Mutational analysis of a minibinder against thioredoxin

Target, thioredoxin: MATIDVTEENFEQTVTSEGITLVDAWADWCGPCKRFAPVYEKASEEHTDATFAKLDTEANQGLASALEIQSIPTLMIFRDGILVFREAGALPPAALEDLLKQVKDLDMAEVRRQVEEQNAQQA

Starting design, a 78-residue minibinder: SRREMLERTAYFFAAAAVESQYPRFRRLARMLREAESERDVEEVKRYLRELLSDEEFSRRISKMHRFMLRKYLERLER

Structure prediction before any mutation:
């Protein structure tokens, strides 16, 4: 088991850490969440260079509300503190692998430069 | 390291500034990116407190961004 749990107390620090952090928001009553869980767990064992976090929305209702989670499962991915993916819905294994490849292939210097350029246009 | 943490947090809020078009997030991101001394960090904390105490700003930003502002300030104060 290579996943970690996030709560209100560790969420901010976890998602702003170096590298890739995923967050799977789930609940026991959610059928699609339960079908996604083994896909997510397997990916966590194969991609040990990323942090696979889980947010139990029933146990952490305040955090789930703060993140404006309106449907589950919801997957968020951060890279070096930047939220680069957020979608509701479970992913099949091939889609999750493709998404991780895309996130790992991001040119983060370019992403940061684009963010700074957009902000400079608003100065 | 603290510098690396500040830089990653700076880019979280820089992206928030792009999404929201709110200049206070742009200012926060710049302050975080440029912070080097303990005085700079104290100025960041003061600005975070100012933002969180501004009821109009707090109401207008997303819940996620408000949550992240609060938690980051708590982390800096520890």
């Amino acid at each position: 088991m290579a996943t970690i749990d996030v709560t209100e107390e560790n969420f901010e620090q976890t998602v702003t850490s170096e590298g890739i952090t995923l967050v799977d928001a789930w609940a026991d009553w959610c059928g699609p969440c339960k079908r996604f869980a083994p896909v997510y767990e397997k990916a966590s064992e194969e991609h040990t260079d990323a942090t696979f976090a889980k947010l139990d929305t029933e146990a952490n209702q305040g955090l789930a509300s703060a993140l404006e989670i309106q449907s589950i499962p919801t997957l968020m991915i951060f890279r070096d503190g930047i939220l680069v993916f957020r979608e509701a819905g479970a992913l099949p294994p091939a889609a999750l692998e493709d998404l991780l490849k895309q996130v790992k292939d991001l040119d983060m210097a370019e992403v940061r430069r684009q963010v700074e350029e957009q902000n400079a246009q608003q100065a | 390291s603290r510098r690396e943490m500040l830089e990653r947090t700076a880019y979280f809020f820089a992206a928030a500034a792009v999404e929201s078009q709110y200049p206070r997030f742009r200012r926060l991101a710049r302050m975080l990116r440029e912070a080097e001394s303990e005085r700079d960090v104290e100025e960041v904390k003061r600005y975070l407190r100012e933002l969180l105490s501004d009821e109009e700003f707090s109401r207008r930003i997303s819940k996620m961004h408000r949550f992240m502002l609060r938690k980051y300030l708590e982390r800096l104060e520890r």

In the starting model, binder helix 5 lay against a hydrophobic patch formed by target Phe11, Leu63, Ala66, Leu67 and Phe78, bordered by the acidic Glu8, Glu9 and Glu12. Binder helix 1 ran from target Thr16 past Asp80 and Ile82 to the target's C-terminal helix, where it and helix 2 met residues between Arg112 and Gln122. All structures and outcomes were computed, and statements about binding describe predicted interface quality without experimental support. Each mutant was made from and compared with the current lead, initially the starting design.

1. Ala14Tyr with Arg78Ala left predicted affinity about the same, and neither was kept. Binder Tyr14 retained alanine's backbone hydrogen bond to target Asn119 and added packing against Val115, while position 78 gave up only a glancing contact with target Gln13. Elsewhere, binder Arg26 reached target Ala123 and binder Val18 lost target Val115, so gains and losses may have cancelled.

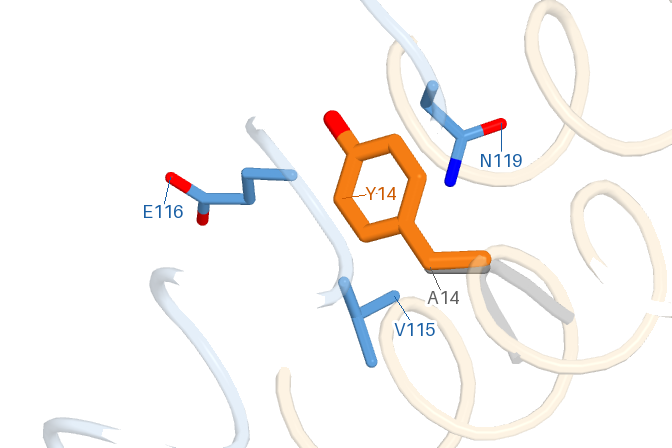
Ala14Tyr beside target Val115, Glu116 and Asn119, with the old side chain in gray, the new one in orange and target residues in blue. Each close-up shows one of several predicted models, with close polar atoms joined by dashes; the text goes by what most predictions agree on, which may be fewer bonds.

2. Thr9Leu was predicted to bind far more weakly and was discarded. Binder Thr9, in helix 1, had only grazed target Glu12 and Thr16, and the mutant could not be placed reliably on the target. The larger, nonpolar leucine may have fitted poorly beside these polar residues.

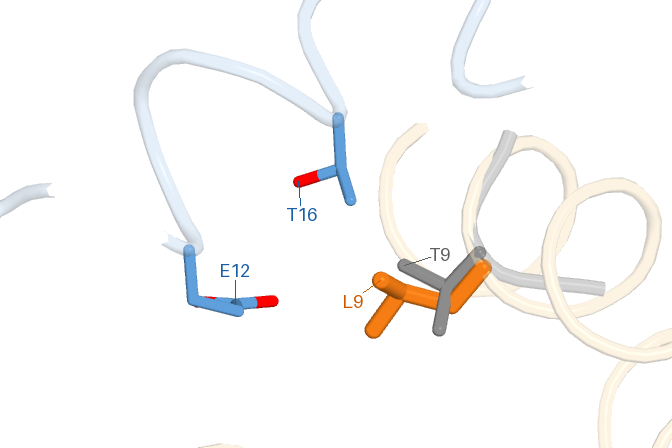
Thr9Leu with target Glu12 and Thr16.

3. With Arg75His, predicted affinity fell, and the starting design remained the current lead. Binder Arg75, in helix 5, had formed a salt bridge with target Glu12, hydrogen-bonded to Thr16 and rested against Gln13. Histidine kept the Gln13 contact but offered Glu12 only a hydrogen bond and lost Thr16, probably because it is shorter and mostly uncharged.

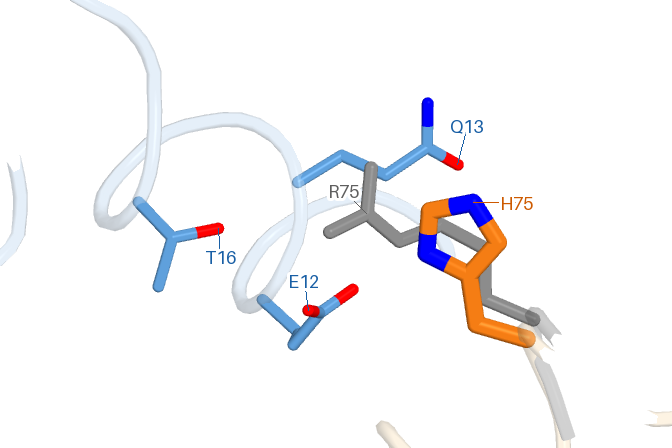
Arg75His with target Glu12, Gln13 and Thr16.

4. Tyr72Phe scored far above the starting design and became the current lead. Binder Tyr72, in helix 5, had packed against target Glu12, which phenylalanine only brushed, and binder Lys63 gained a hydrogen bond to the backbone of target Ser65. Removing the hydroxyl may have avoided the cost of burying a polar group, although the contacts alone did not account for so large a gain.

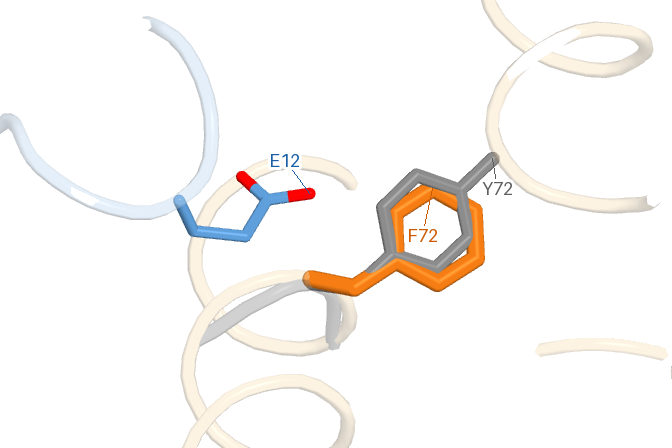
Tyr72Phe with target Glu12.

5. Predicted affinity was lower for Phe72Thr, so phenylalanine stayed. Both side chains made only marginal contact with target Glu12. Binder Lys63 lost its bond to the target Ser65 backbone, while binder Arg8 gained packing against target Thr16. Together with the tyrosine result, this suggested that position 72 suited a large nonpolar ring without a hydroxyl.

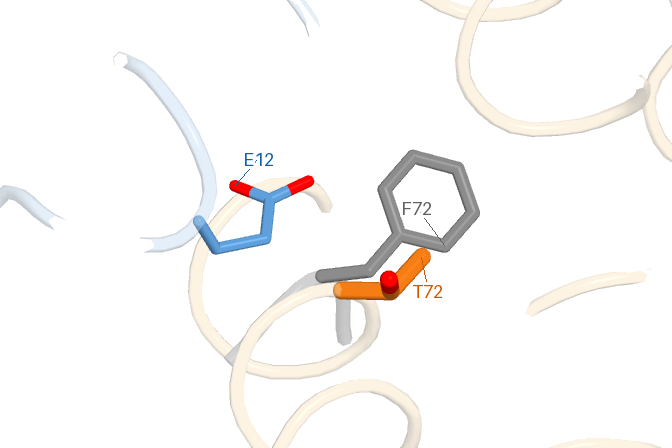
Phe72Thr with target Glu12.

6. Arg33Ala with Arg75Glu was expected to reduce affinity greatly and was not carried forward. Alanine removed the salt bridge from binder helix 2 to target Glu116. Binder Glu75 still touched target Gln13, but lost the bond to Thr16 and placed a negative charge beside Glu12, formerly its salt-bridge partner. Binder Lys63 also lost its bond to the target Ser65 backbone. This mutant could not apportion the loss between its mutations.

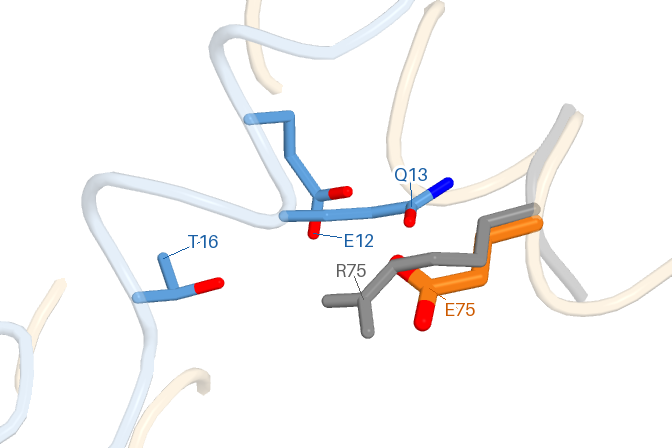
Arg75Glu with target Glu12, Gln13 and Thr16.

7. Met68Tyr scored far below the current lead and was dropped. Binder Met68, in helix 5, had nestled against target Phe11, Glu12 and Val15, whereas the mutant gave no dependable bound arrangement. A rigid ring with a polar tip may have been unable to occupy a space that flexible methionine filled.

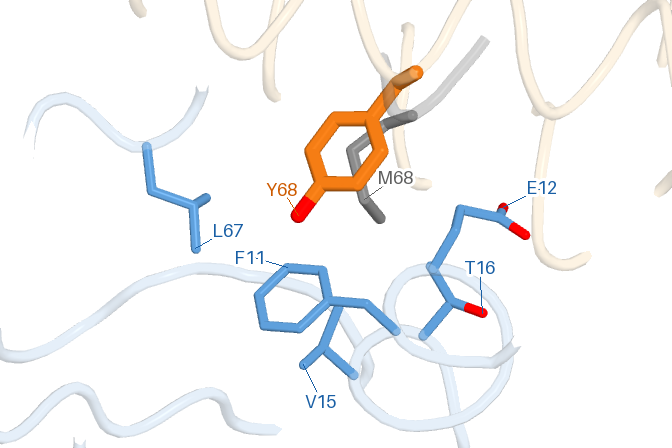
Met68Tyr with target Phe11, Glu12, Val15, Thr16 and Leu67.

8. When Val18His was combined with Lys63Asn, predicted affinity fell steeply, and neither was kept. Binder Val18 had contacted target Val115 and Gln118, with a backbone hydrogen bond to Asn119. Binder Lys63 had hydrogen-bonded to target Ser65 and lain against Ala66 and Glu68. The mutations thus altered separate parts of the interface, and the mutant's placement was too uncertain to show which mattered.

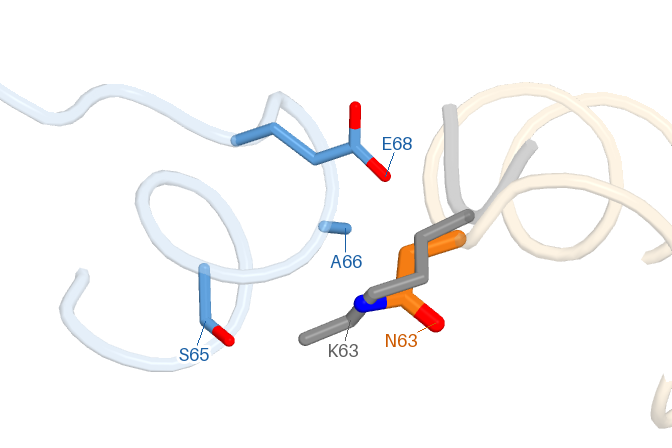
Lys63Asn with target Ser65, Ala66 and Glu68.

9. Gln21Gly was predicted to bind more tightly and joined Tyr72Phe in the current lead. Gln21, in a binder loop, had leaned on target Gln122, which glycine scarcely reached. Binder Phe72 now packed against target Glu12, while binder Lys63 lost its hydrogen bonding to target Ser65. These contacts did not readily explain the gain; glycine's backbone freedom may have relaxed the loop.

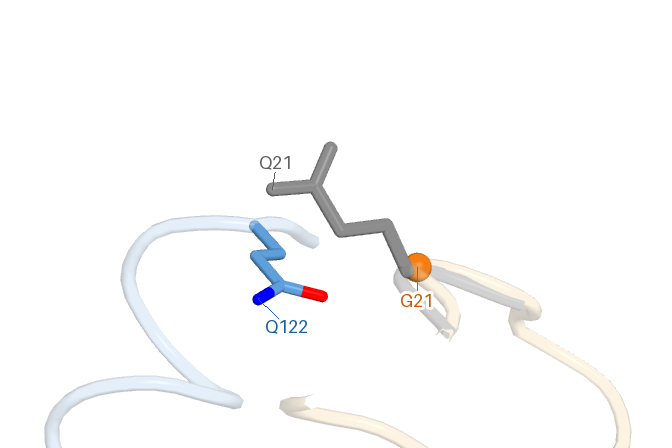
Gln21Gly with target Gln122.

10. Phe12Tyr scored about level with the current lead and was not adopted. Binder Phe12, in helix 1, had rested on target Gly81, whereas tyrosine only skimmed Thr16, Phe78 and Gly81. The added hydroxyl appeared to be tolerated without finding a useful partner.

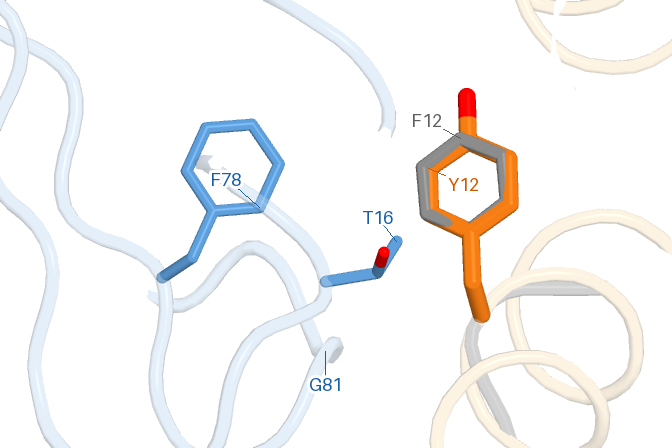
Phe12Tyr with target Thr16, Phe78 and Gly81.

11. For Ala14Ser with Arg75Leu, predicted affinity was far lower, and the pair was discarded. No trustworthy model of the complex emerged. Binder Ala14 had contributed a backbone hydrogen bond to target Asn119, which serine could in principle retain, whereas leucine could not reproduce the polar bonds of binder Arg75 to target Glu12 and Thr16. That loss was a plausible cause, but neither mutation was tested alone.

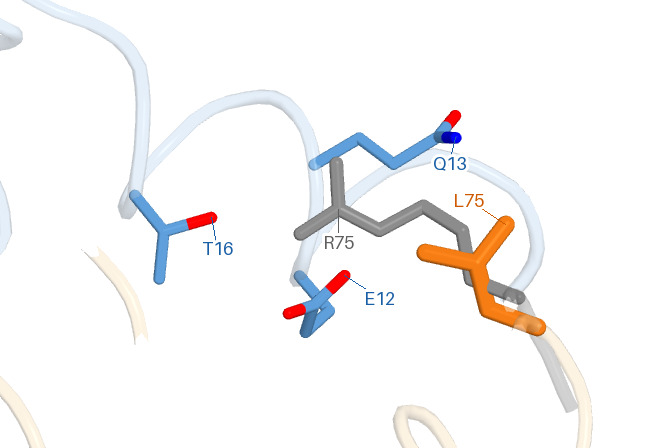
Arg75Leu with target Glu12, Gln13 and Thr16.

12. Arg26Met was expected to reduce affinity sharply, so arginine was retained. From helix 2, binder Arg26 had stretched along target Asn119, Gln122 and Ala123, while methionine touched only Asn119. A long, charged side chain probably suited this largely polar end of the target better than a hydrophobic one.

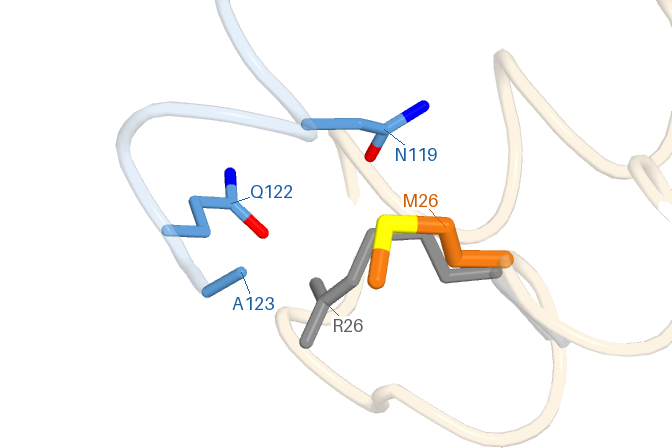
Arg26Met with target Asn119, Gln122 and Ala123.

13. Arg75Glu, now on its own, was predicted to bind far more weakly and was rejected. Packing against target Gln13 survived, but the bond to Thr16 disappeared and the salt bridge with Glu12 became a close approach of like charges. This mutation was therefore sufficient for a large loss, probably in part through repulsion, which left the cost of Arg33Ala in mutant 6 unknown.

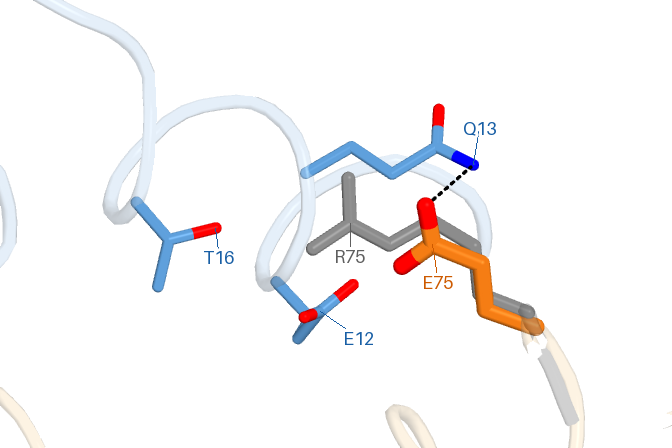
Arg75Glu with target Glu12, Gln13 and Thr16.

14. Arg8Asn left predicted affinity essentially unchanged and was not kept. In binder helix 1, asparagine preserved arginine's hydrogen bond to the target Thr16 backbone and its contact with Asp80, losing Ser17 and Glu18 but bonding to Arg112. Binder Glu7 also formed a salt bridge with target Arg112, while binder Arg26 lost target Gln122. The new polar contacts may have offset the lost packing.

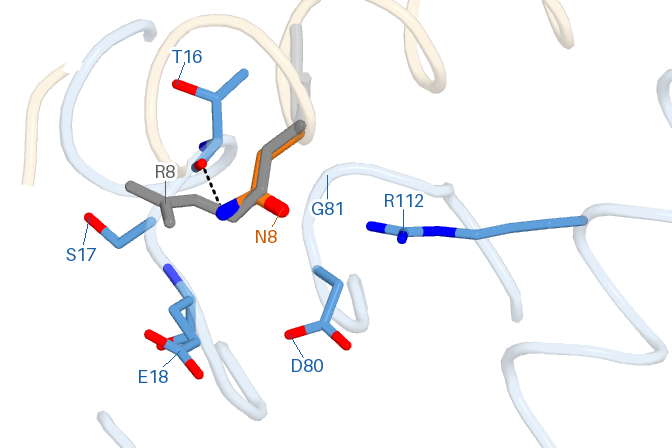
Arg8Asn with target Thr16, Ser17, Glu18, Asp80, Gly81 and Arg112.

15. With Ala15Gln and Tyr22Lys, predicted affinity rose, and both entered the current lead. Binder Ala15, in helix 1, had hardly reached target Val115, whereas glutamine packed against Leu83 and hydrogen-bonded to its backbone. Neither tyrosine nor lysine at loop position 22 held a persistent target contact. The reach of the glutamine amide offered a possible explanation, but the two mutations were not separated.

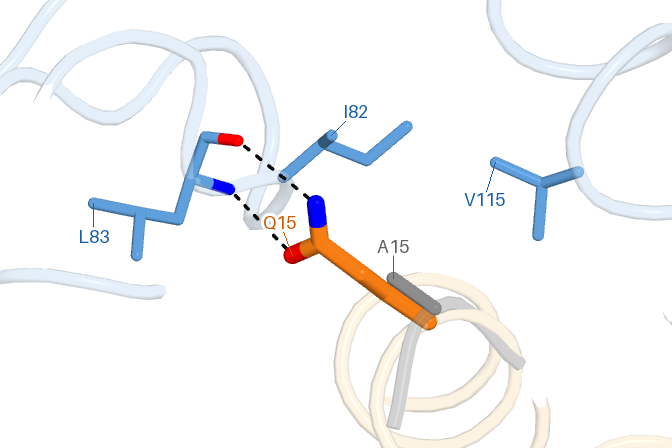
Ala15Gln with target Ile82, Leu83 and Val115.

16. Met68Val scored far below the current lead, which kept methionine. Valine still touched target Glu12 but no longer reached Phe11 or Val15. Nearby, binder Met64 lost target Phe78, binder Phe67 lost target Ala66, and binder Lys71 lost its bond to the target Glu8 backbone. New packing of binder Phe12 and Lys71 against target Thr16 and Glu9, respectively, evidently did not compensate. Given the tyrosine result, the site seemed to need both length and flexibility.

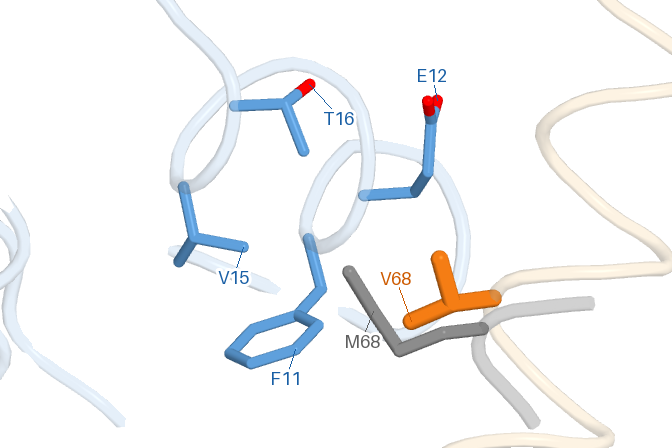
Met68Val with target Phe11, Glu12, Val15 and Thr16.

17. Arg8Tyr made no appreciable difference to predicted affinity, and arginine stayed. Tyrosine preserved the packing against target Ser17, Glu18 and Asp80 but not the hydrogen bond to the Thr16 backbone. Binder Phe12 gained contact with target Thr16, while binder Tyr11 lost its hold on target Glu116. As with asparagine, the positive charge at position 8 appeared dispensable.

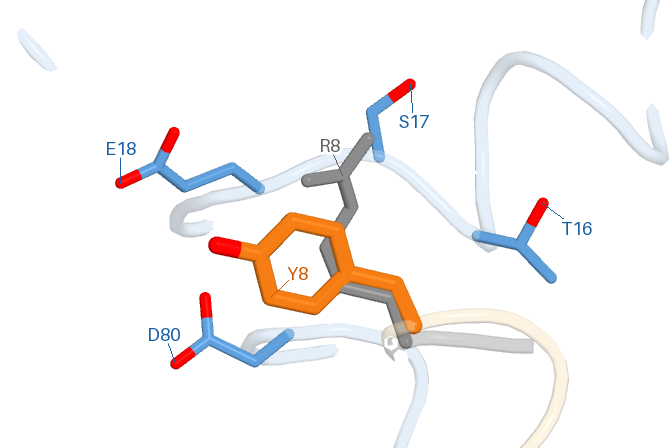
Arg8Tyr with target Thr16, Ser17, Glu18 and Asp80.

18. Ala14Gln with Lys63Asn was predicted to bind far more weakly and was discarded. Binder Gln14 kept the backbone bond to target Asn119 and added packing against Val115, Glu116 and Asn119, while binder Asn63 touched target Ala66 as lysine had. However, the salt bridge between binder Arg33 and target Glu116 disappeared. Glutamine may have displaced it, but Lys63Asn had also been present in mutant 8, and neither mutation could be blamed alone.

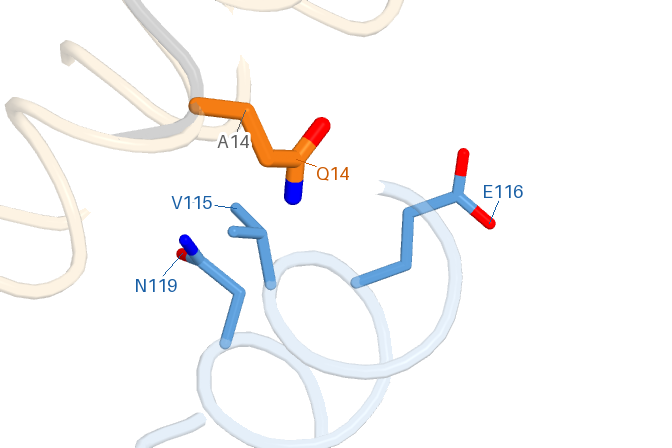
Ala14Gln with target Val115, Glu116 and Asn119.

The best design overall was mutant 15, which carried Ala15Gln, Gln21Gly, Tyr22Lys and Tyr72Phe. Its interface was modelled with confidence, and its predicted affinity was far higher than that of the starting design.

Final design: SRREMLERTAYFFAQAAVESGKPRFRRLARMLREAESERDVEEVKRYLRELLSDEEFSRRISKMHRFMLRKFLERLER

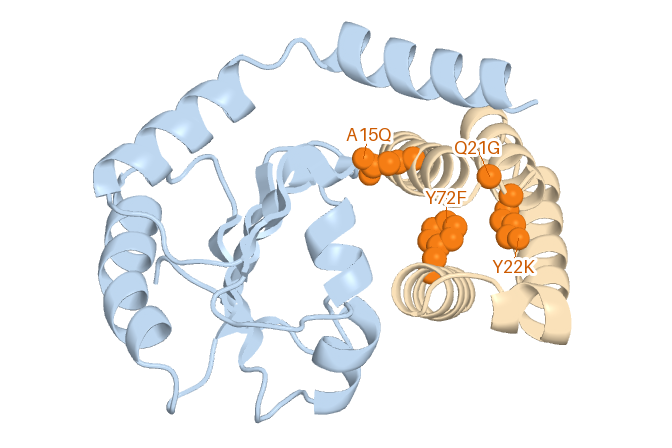
The final complex, with the target in pale blue, the binder in pale orange and side chains that differ from the start as orange spheres.

Taken together, the predictions favored a binder whose helix 5 covered the target's hydrophobic patch with Met64, Phe67 and Met68 and met its acidic border with Lys71 and Arg75. The clearest preferences were for a long, flexible, nonpolar side chain at position 68, a long, positively charged one at 75 and an aromatic ring without a hydroxyl at 72. Toward the target's C-terminus, they favored arginine at binder position 26 and glycine at 21. Glutamine at 15, which reached the target Leu83 backbone, was favored in combination with lysine at 22. The roles of binder Tyr11, Val18, Arg33, Met64, Phe67 and Lys71 rested on modelled contacts, since none was mutated alone.

Binder positions 8 and 12 tolerated the replacements tried, without benefit. The predictions argued against placing an acid opposite target Glu12 or otherwise giving up the charge at binder position 75, and against tyrosine or valine at 68, threonine at 72, methionine at 26 and leucine at 9. They also gave no support to enlarging Ala14, where mutants with extra packing never scored above the current lead.